# A nanobody interface with a Silvimonas GNAT acetyltransferase

The starting design is a 126-residue nanobody modelled against a GNAT superfamily N-acetyltransferase from Silvimonas, possibly a single domain of that protein. All structures and binding outcomes here are computed rather than measured, and numbering runs sequentially along each chain, not by an antibody scheme.

Target sequence: MSAQAAFVCLPVSPADLEDLCEIRVQAMQPSLARLGRFDDARARQRFRDQFQPAFTWLISVNDTRAGFYCLIRQDKAFYLQNLYLLPAMSGQGLGSAVLQSILAQADSAGLPVHLEVLIESDAARFYERHGFAKLREDGVDLYYQRAAAVLQP

Starting design: QVQLQESGGGLVQAGGSLRLSCAASERDDSIKYMGWFRQGPGKEREFAAAINVIFGVTYYADSVKGRFTISRDNDKNTVYLQMNSLKPDDTAVYYCAALRAGYGATPVDEDDYNYWGQGTQVTVSS

Here is the predicted structure of the unmutated complex.
């Protein structure tokens, strides 16, 4: 039983764009390269087009950038647009700890969390372990919801 | 095949409001985003707003954030663009568009969109 990883989440600014883009590419590239779907220039441009610094948080461990996430608050839900960890930070419980922190925010607000993953990615099992259920798929994406936690089990 | 029909354009004074509608001719479960793009006089067409039709997540160009609100009525296959605090720079032809789910597709890139309406003129006078 490993101790939960210590981390902090820091706000980002527009000036962080290229650093976060690099983190995303590094996190995505191994999976997408195995599937023959990685186009580096397109991946970088798509991130730049969708970058929302107001909803984005840098994950830092021991003053080292470990990843980032984008969590958008809607009227009736949270939408987790991104959650990326650098490969060197994967596999040590950090992803679970960060996701649990995100889910605690949603629970405090009494709201579900929505997200999407590529149907061919490995991420679906990770989210299912954390209470996400598949709502639908369309041959490209899997669409997930984690219902707001009921205080009484 | 899905066909998109815009309505609600017109002439309005600066500071005023308009609401655009875009009706899809039929339900298409492969559509992931619907959005609005606009082309001002002598300008390139640019992104204004989009909505994820599954989860309702919205995206806005910086130039319209806080003034425009995109919404949808899934029962009517219709999206709306509520435009408030209009400025002369908002004068443009507004195009509704729909994007099918696809690898790496984003709601802000017009080149990813599969279906386009004919456009509706919005003119904001000073």
């Amino acid at each position: 039983m490993s101790a939960q990883a210590a981390f902090v989440c820091l706000p980002v600014s527009p000036a962080d764009l290229e650093d976060l883009c690099e983190i995303r590419v590094q996190a995505m590239q191994p999976s997408l390269a195995r599937l023959g779907r990685f186009d580096d220039a397109r991946a970088r441009q798509r991130f730049r087009d969708q970058f929302q610094p107001a909803f984005t948080w840098l994950i830092s461990v021991n003053d080292t950038r470990a990843g980032f996430y984008c969590l958008i608050r809607q009227d009736k839900a949270f939408y987790l647009q991104n959650l990326y960890l650098l490969p060197a930070m994967s596999g040590q419980g950090l992803g679970s700890a960060v996701l649990q922190s995100i889910l605690a925010q949603a629970d405090s607000a009494g709201l579900p969390v929505h997200l999407e993953v590529l149907i061919e990615s490995d991420a679906a099992r990770f989210y299912e372990r954390h209470g996400f259920a598949k709502l639908r798929e369309d041959g490209v994406d899997l669409y997930y919801q984690r219902a707001a936690a009921v205080l009484q089990p | 095949q899905v066909q998109l029909q815009e309505s609600g354009g017109g002439l309005v004074q600066a500071g005023g409001s308009l609401r655009l509608s875009c009706a899809a001719s039929e339900r298409d479960d492969s559509i992931k985003y619907m959005g609005w793009f606009r082309q001002g006089p002598g300008k390139e067409r640019e992104f204004a707003a989009a909505i994820n039709v599954i989860f309702g997540v919205t995206y806005y160009a910086d130039s319209v954030k806080g003034r425009f609100t995109i919404s949808r009525d899934n029962d009517k296959n219709t999206v709306y663009l509520q435009m408030n605090s209009l400025k002369p720079d908002d004068t443009a032809v507004y195009y509704c568009a729909a994007l099918r789910a696809g690898y790496g597709a984003t709601p802000v890139d017009e080149d990813d969109y599969n279906y386009w309406g004919q456009g509706t003129q919005v003119t904001v006078s000073s």

The binder's CDR2 lies across the target's strands, with Phe55 among target Tyr79, His114, Glu116, Leu135 and Tyr143. Lys32 of CDR1 forms salt bridges with target Glu116 and Asp141. CDR3 follows a target helix bearing Arg42, Arg46, Asp49 and Gln50. Each variant is compared with the parent sequence, the best design up to that point. Edits are always to the binder.

## The CDR2 tip and the CDR3 flank

For Lys32Gln+Tyr33Phe+Phe55Tyr, predicted binding suffers greatly. No reliable placement emerges. Gln32 lacks the charge that paired with target Glu116 and Asp141, while Tyr55 brings a hydroxyl into a closely surrounded site. Either could be responsible, as could the change at Tyr33, although it had no stable target contact.

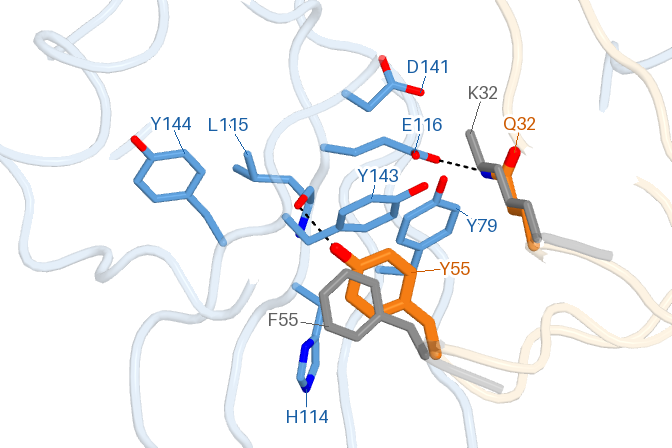
Phe55Tyr and Lys32Gln near target Tyr79, Glu116, Asp141 and Tyr143, with old side chains gray, new ones orange and target residues blue. Each close-up shows one of several predicted models, with close polar atoms joined by dashes; a bond that most other predictions lack is treated as absent in the text.

Under Pro107His+Val108Phe+Asp112Asn, predicted affinity goes down. Neutral Asn112 gives up the salt bridges to target Arg42 and Arg46, a plausible cause. His107 only grazes target Gln50, Phe108 still meets Asp49, and the binder's Gly104 loses its backbone hydrogen bond to Arg46.

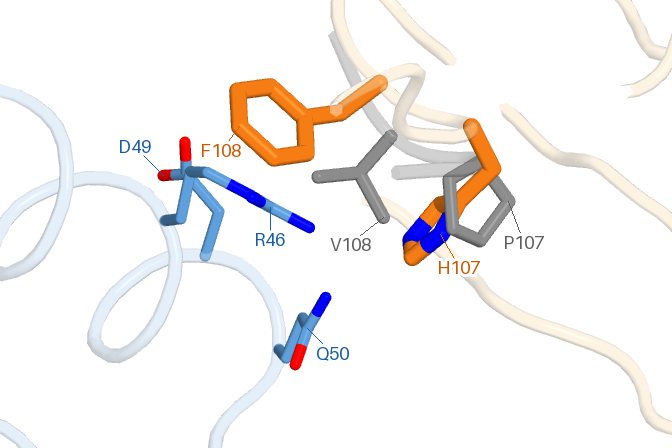
Val108Phe and Pro107His beside target Arg46, Asp49 and Gln50.

When introduced into this binder, Phe55Thr+Val108Ile is predicted to impair binding severely. The complex becomes uncertain. Ile108 is a conservative change beside target Asp49, so suspicion falls on threonine, which cannot span the surface that the phenyl ring covered.

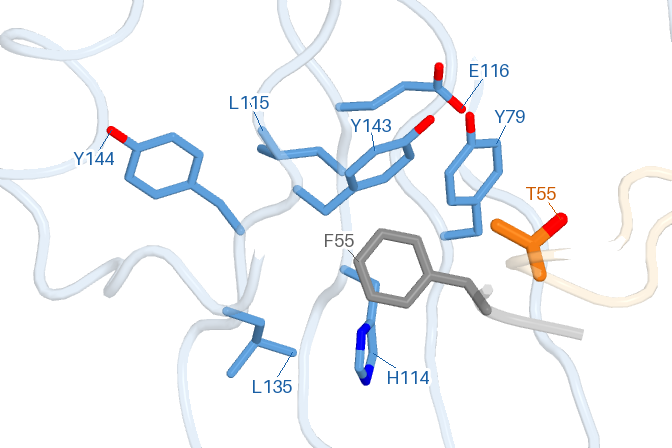
Phe55Thr among target Tyr79, His114, Leu135 and Tyr143.

## The helix face and the rim

Ala105Ile+Thr106Leu probably makes no real difference to computed affinity. Ile105 rests against target Arg46, which alanine only brushed. Leu106 leaves Arg46, reaches Gln81 and adds a backbone hydrogen bond to Gln50. The binder's Gly104 and Pro107 lose their contacts, so gains and losses may cancel.

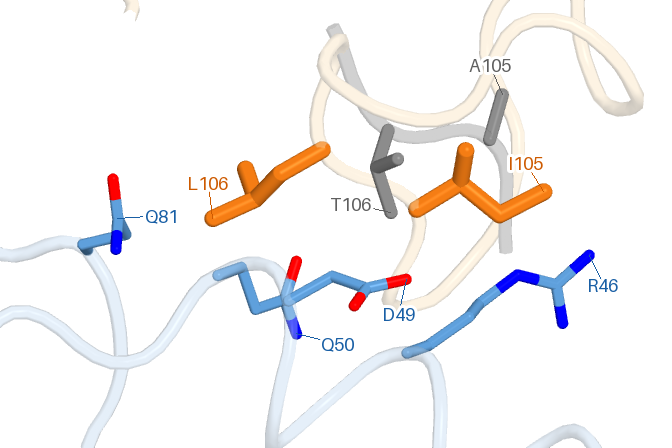
Thr106Leu and Ala105Ile near target Arg46, Gln50 and Gln81.

Variant Asp29Thr+Tyr103Phe has a predicted affinity similar to the parent's. Position 29 bonds to target Arg136 through its backbone, which threonine preserves. Phe103 keeps target Arg37 and Leu118 but not Leu32, suggesting that the ring matters more than the hydroxyl.

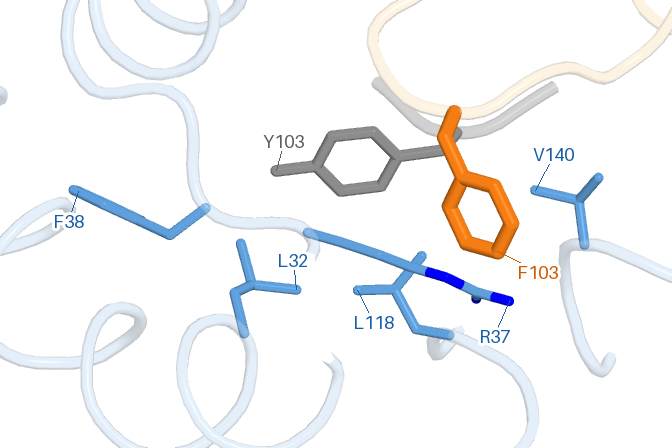
Tyr103Phe beside target Leu32, Arg37 and Leu118.

Ile54Val+Gly104Ala is classed as neutral for predicted affinity. The shorter Val54 still lies against target Arg136 and Tyr143. Ala104 loses the backbone hydrogen bond to target Arg46, and the binder's Gly56 loses its bond to Gln74, so neither bond seems essential.

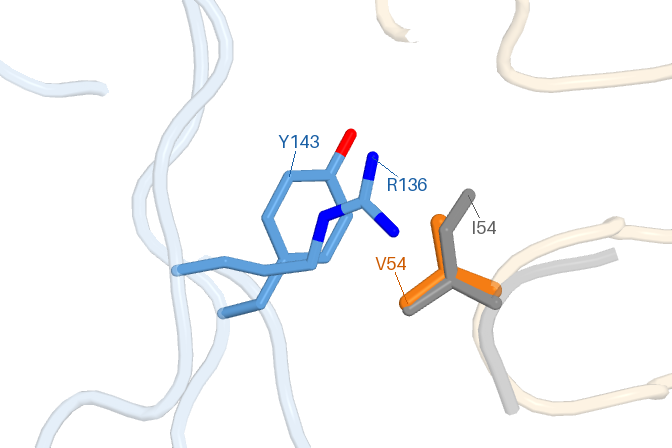
Ile54Val against target Arg136 and Tyr143.

## The target's strands and neighboring contacts

With Tyr59Lys+Ala105Pro, modelled binding suffers badly. The binder finds no dependable position. A flexible cation replaces the tyrosine that hydrogen-bonded to target Gln81, and proline restricts the CDR3 backbone near Arg46. The two effects cannot be separated.

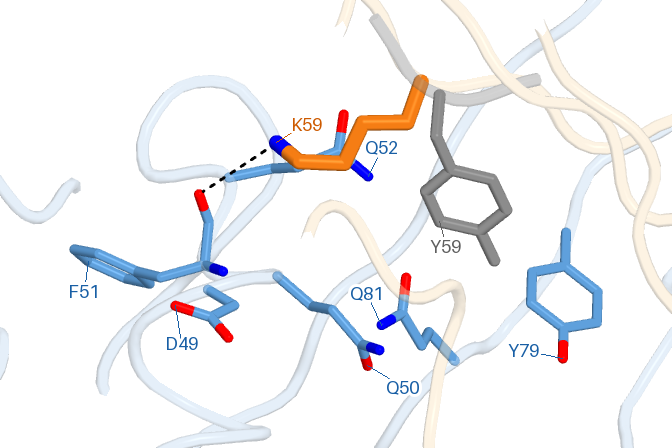
Tyr59Lys near target Gln50, Tyr79 and Gln81.

Under Phe55Lys+Ala101Val, expected affinity falls steeply. The binding geometry is unresolved. Lysine offers no flat face to target Tyr79 and Tyr143, and its charge may be costly to bury despite nearby Glu116. Val101 also adds bulk where alanine met target Val140.

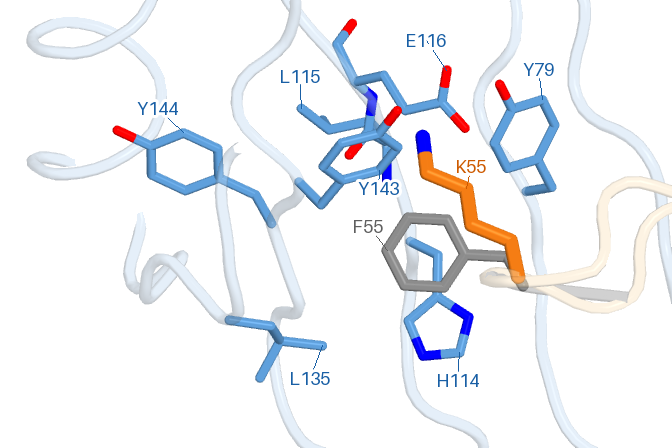
Phe55Lys, laid onto the earlier design's pose, among target Tyr79, Glu116 and Tyr143.

Introducing Val57Leu+Ala105Asp+Asp112Glu is predicted to impair binding. Leu57 adds target Ile72 to its Tyr79 contact, but the binder's Gly56 and Tyr59 lose their hydrogen bonds, and Ala101 leaves target Val140. Glu112 pairs with target Arg42 but no longer Arg46, which Asp105 scarcely reaches. The longer side chains may disturb the fit of both loops.

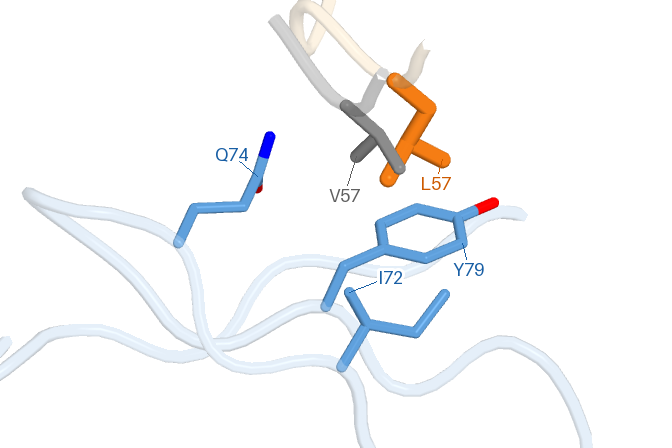
Val57Leu beside target Ile72, Gln74 and Tyr79.

Asp29Asn+Tyr33Gln+Val108Pro probably brings a large loss in computed affinity. The binder shifts, Asn29 loses the backbone bond to target Arg136, and Pro108 leaves Asp49 for glancing contact with Arg46 and Gln50. Gln33, like tyrosine, makes no lasting target contact. Proline's rigidity or the loss of ring support within the binder could underlie the shift.

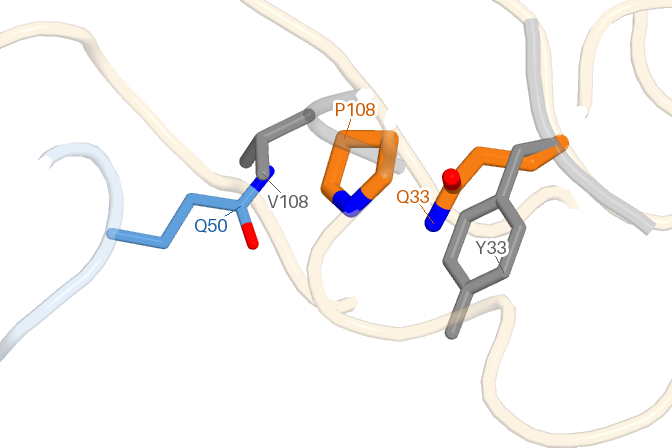
Val108Pro and Tyr33Gln with target Gln50, the old binder laid onto the new pose.

Variant Phe55Ala+Tyr59Arg+Gly104Gln has far lower predicted affinity. No convincing complex forms. Alanine would leave the Phe55 site largely empty, while arginine replaces the ring that bonded to target Gln81. Gln104 adds a side chain beside target Arg46, and no single edit can be blamed.

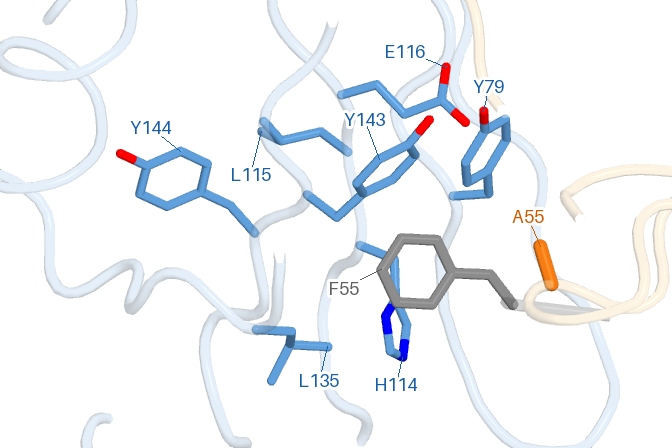
Phe55Ala among target Tyr79, His114, Leu135 and Tyr143.

Gly56Gln+Val57Ser is classed as strongly affinity-reducing in the predictions. The binder's placement becomes unclear even with Phe55 retained. Gly56, whose backbone bonded to target Gln74, may permit a turn that glutamine disfavors, and serine gives up valine's nonpolar contact with Tyr79.

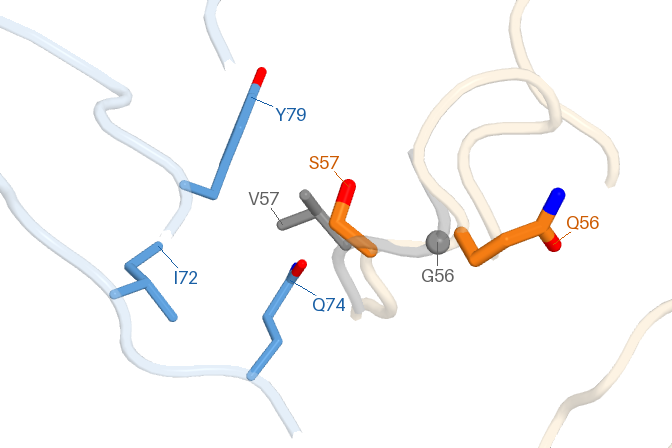
Val57Ser and Gly56Gln near target Ile72, Gln74 and Tyr79.

For Phe55His+Val57Ser, predicted binding suffers heavily. Again no trustworthy arrangement appears. Both side chains that met target Tyr79 become smaller and more polar, which probably suits this largely hydrophobic patch poorly.

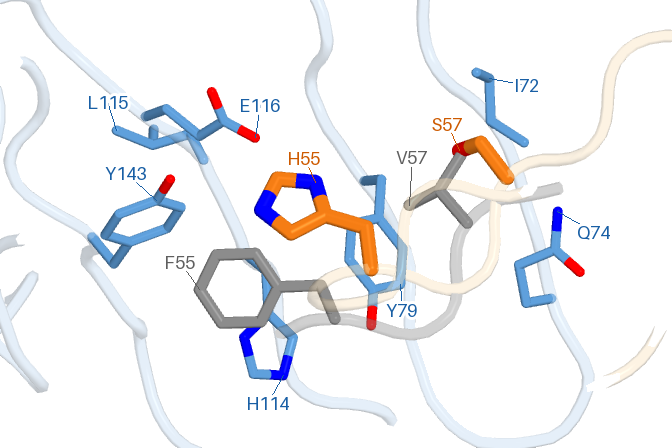
Phe55His and Val57Ser near target Tyr79, His114 and Tyr143.

Under Val57Thr+Pro107Asn, modelled affinity drops sharply. Thr57 keeps target Tyr79, reaches Ile72 and hydrogen-bonds to Gln74. Asn107 largely lets go of target Gln50, and the binder's Arg27 approaches the like-charged target Arg136. These contacts do not readily explain so large a loss.

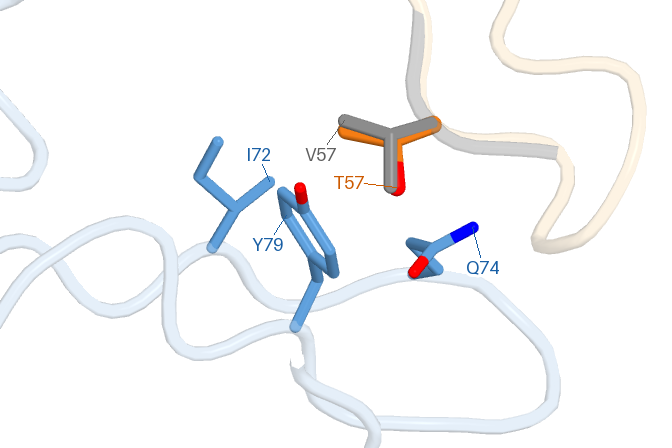
Val57Thr beside target Ile72, Gln74 and Tyr79.

## CDR3 along the helix and position 52

When introduced into this binder, Ser30Asn+Pro107Phe is predicted to improve binding. Phe107 covers target Asp49 as well as Gln50, whereas Asn30 only brushes Asp138. The binder's Thr106 gains a hydrogen bond to Asp49, Gly104 switches its backbone bond from Arg46 to Arg42, and Gly56 loses its bond to Gln74. The broad nonpolar ring is the likelier contributor, since polar histidine and asparagine made little contact here, but it is not tested alone. This variant becomes the parent sequence.

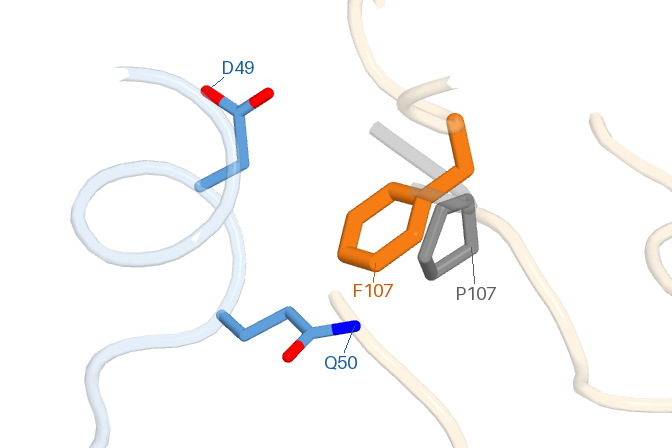
Pro107Phe against target Asp49 and Gln50.

Asn52Leu+Thr106Asp+Val108Ala probably gives a gain in computed affinity. Leu52 trades a hydrogen bond to target Glu116 for nonpolar contact with Tyr79, and the binder's Phe55 exchanges Glu116 for Leu115. Asp106 lies against target Arg46, a complementary charge, but is also near the like-charged Asp49. The smaller Ala108 still touches Asp49. The gain cannot be assigned to one edit, and all three pass into the parent sequence.

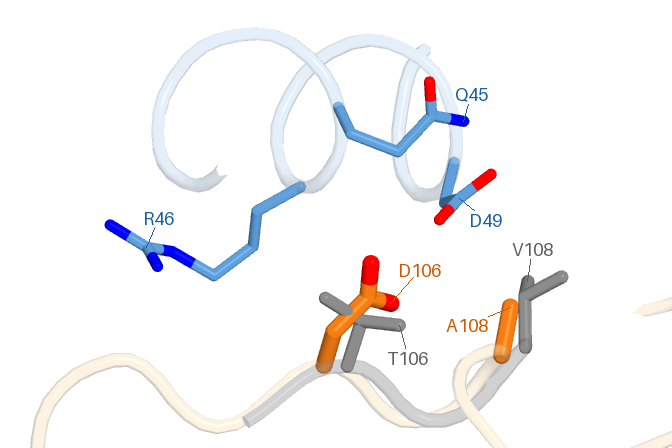
Thr106Asp and Val108Ala near target Gln45, Arg46 and Asp49.

Variant Leu52Asn+Gly104Leu+Asp109Tyr has a predicted affinity similar to this parent's. Asn52 recovers the bond to target Glu116 but leaves Tyr79. Leu104 spreads over target Asp39, Arg42, Ala43 and Arg46, while Tyr109 replaces the parent's salt bridge to Arg42 with side-chain packing. The exchanges may balance, and the parent sequence is kept.

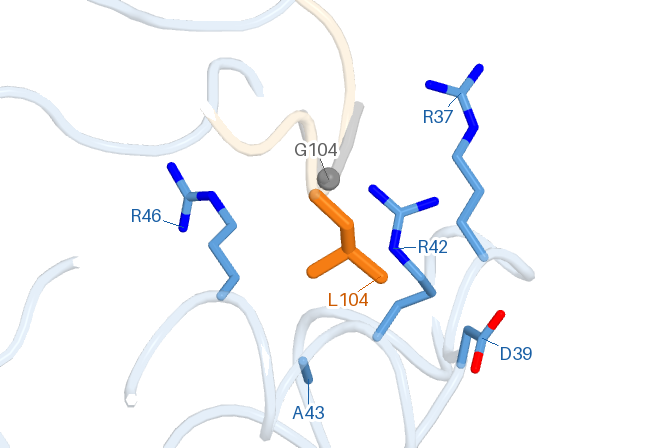
Gly104Leu beside target Asp39, Arg42, Ala43 and Arg46.

## The complete interface

The best design carries Ser30Asn+Asn52Leu+Thr106Asp+Pro107Phe+Val108Ala. Its interface is modelled with confidence, and its predicted binding is far better than that of the starting design.

Final design: QVQLQESGGGLVQAGGSLRLSCAASERDDNIKYMGWFRQGPGKEREFAAAILVIFGVTYYADSVKGRFTISRDNDKNTVYLQMNSLKPDDTAVYYCAALRAGYGADFADEDDYNYWGQGTQVTVSS

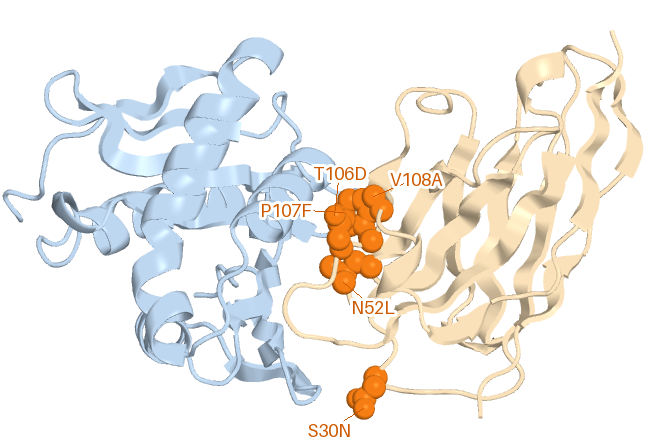
The final complex, with the target pale blue, the binder pale orange and side chains that differ from the start as orange spheres.

On the target's strands, the predictions favor a nonpolar CDR2 surface: Phe55 among target Tyr79, His114, Leu135 and Tyr143, supported by Val57, Leu52 and isoleucine or valine at 54. Every variant replacing Phe55 fares far worse, though always with other edits present. The favored designs also keep binder Lys32 paired with target Glu116 and Asp141, Tyr59 bonded to Gln81, and both Tyr33 and Gly56.

Along the helix, they favor acidic residues facing the target's arginines, notably Asp112, and phenylalanine at 107 over target Asp49 and Gln50. An aromatic ring at 103 suits target Arg37 and Leu118, while positions 104 and 106 accept varied side chains. Changes to avoid, judging from the combinations tried, are small or polar residues at 55, polar ones at 57, cations at 59, loss of charge at 32 or 112, and proline at 105 or 108.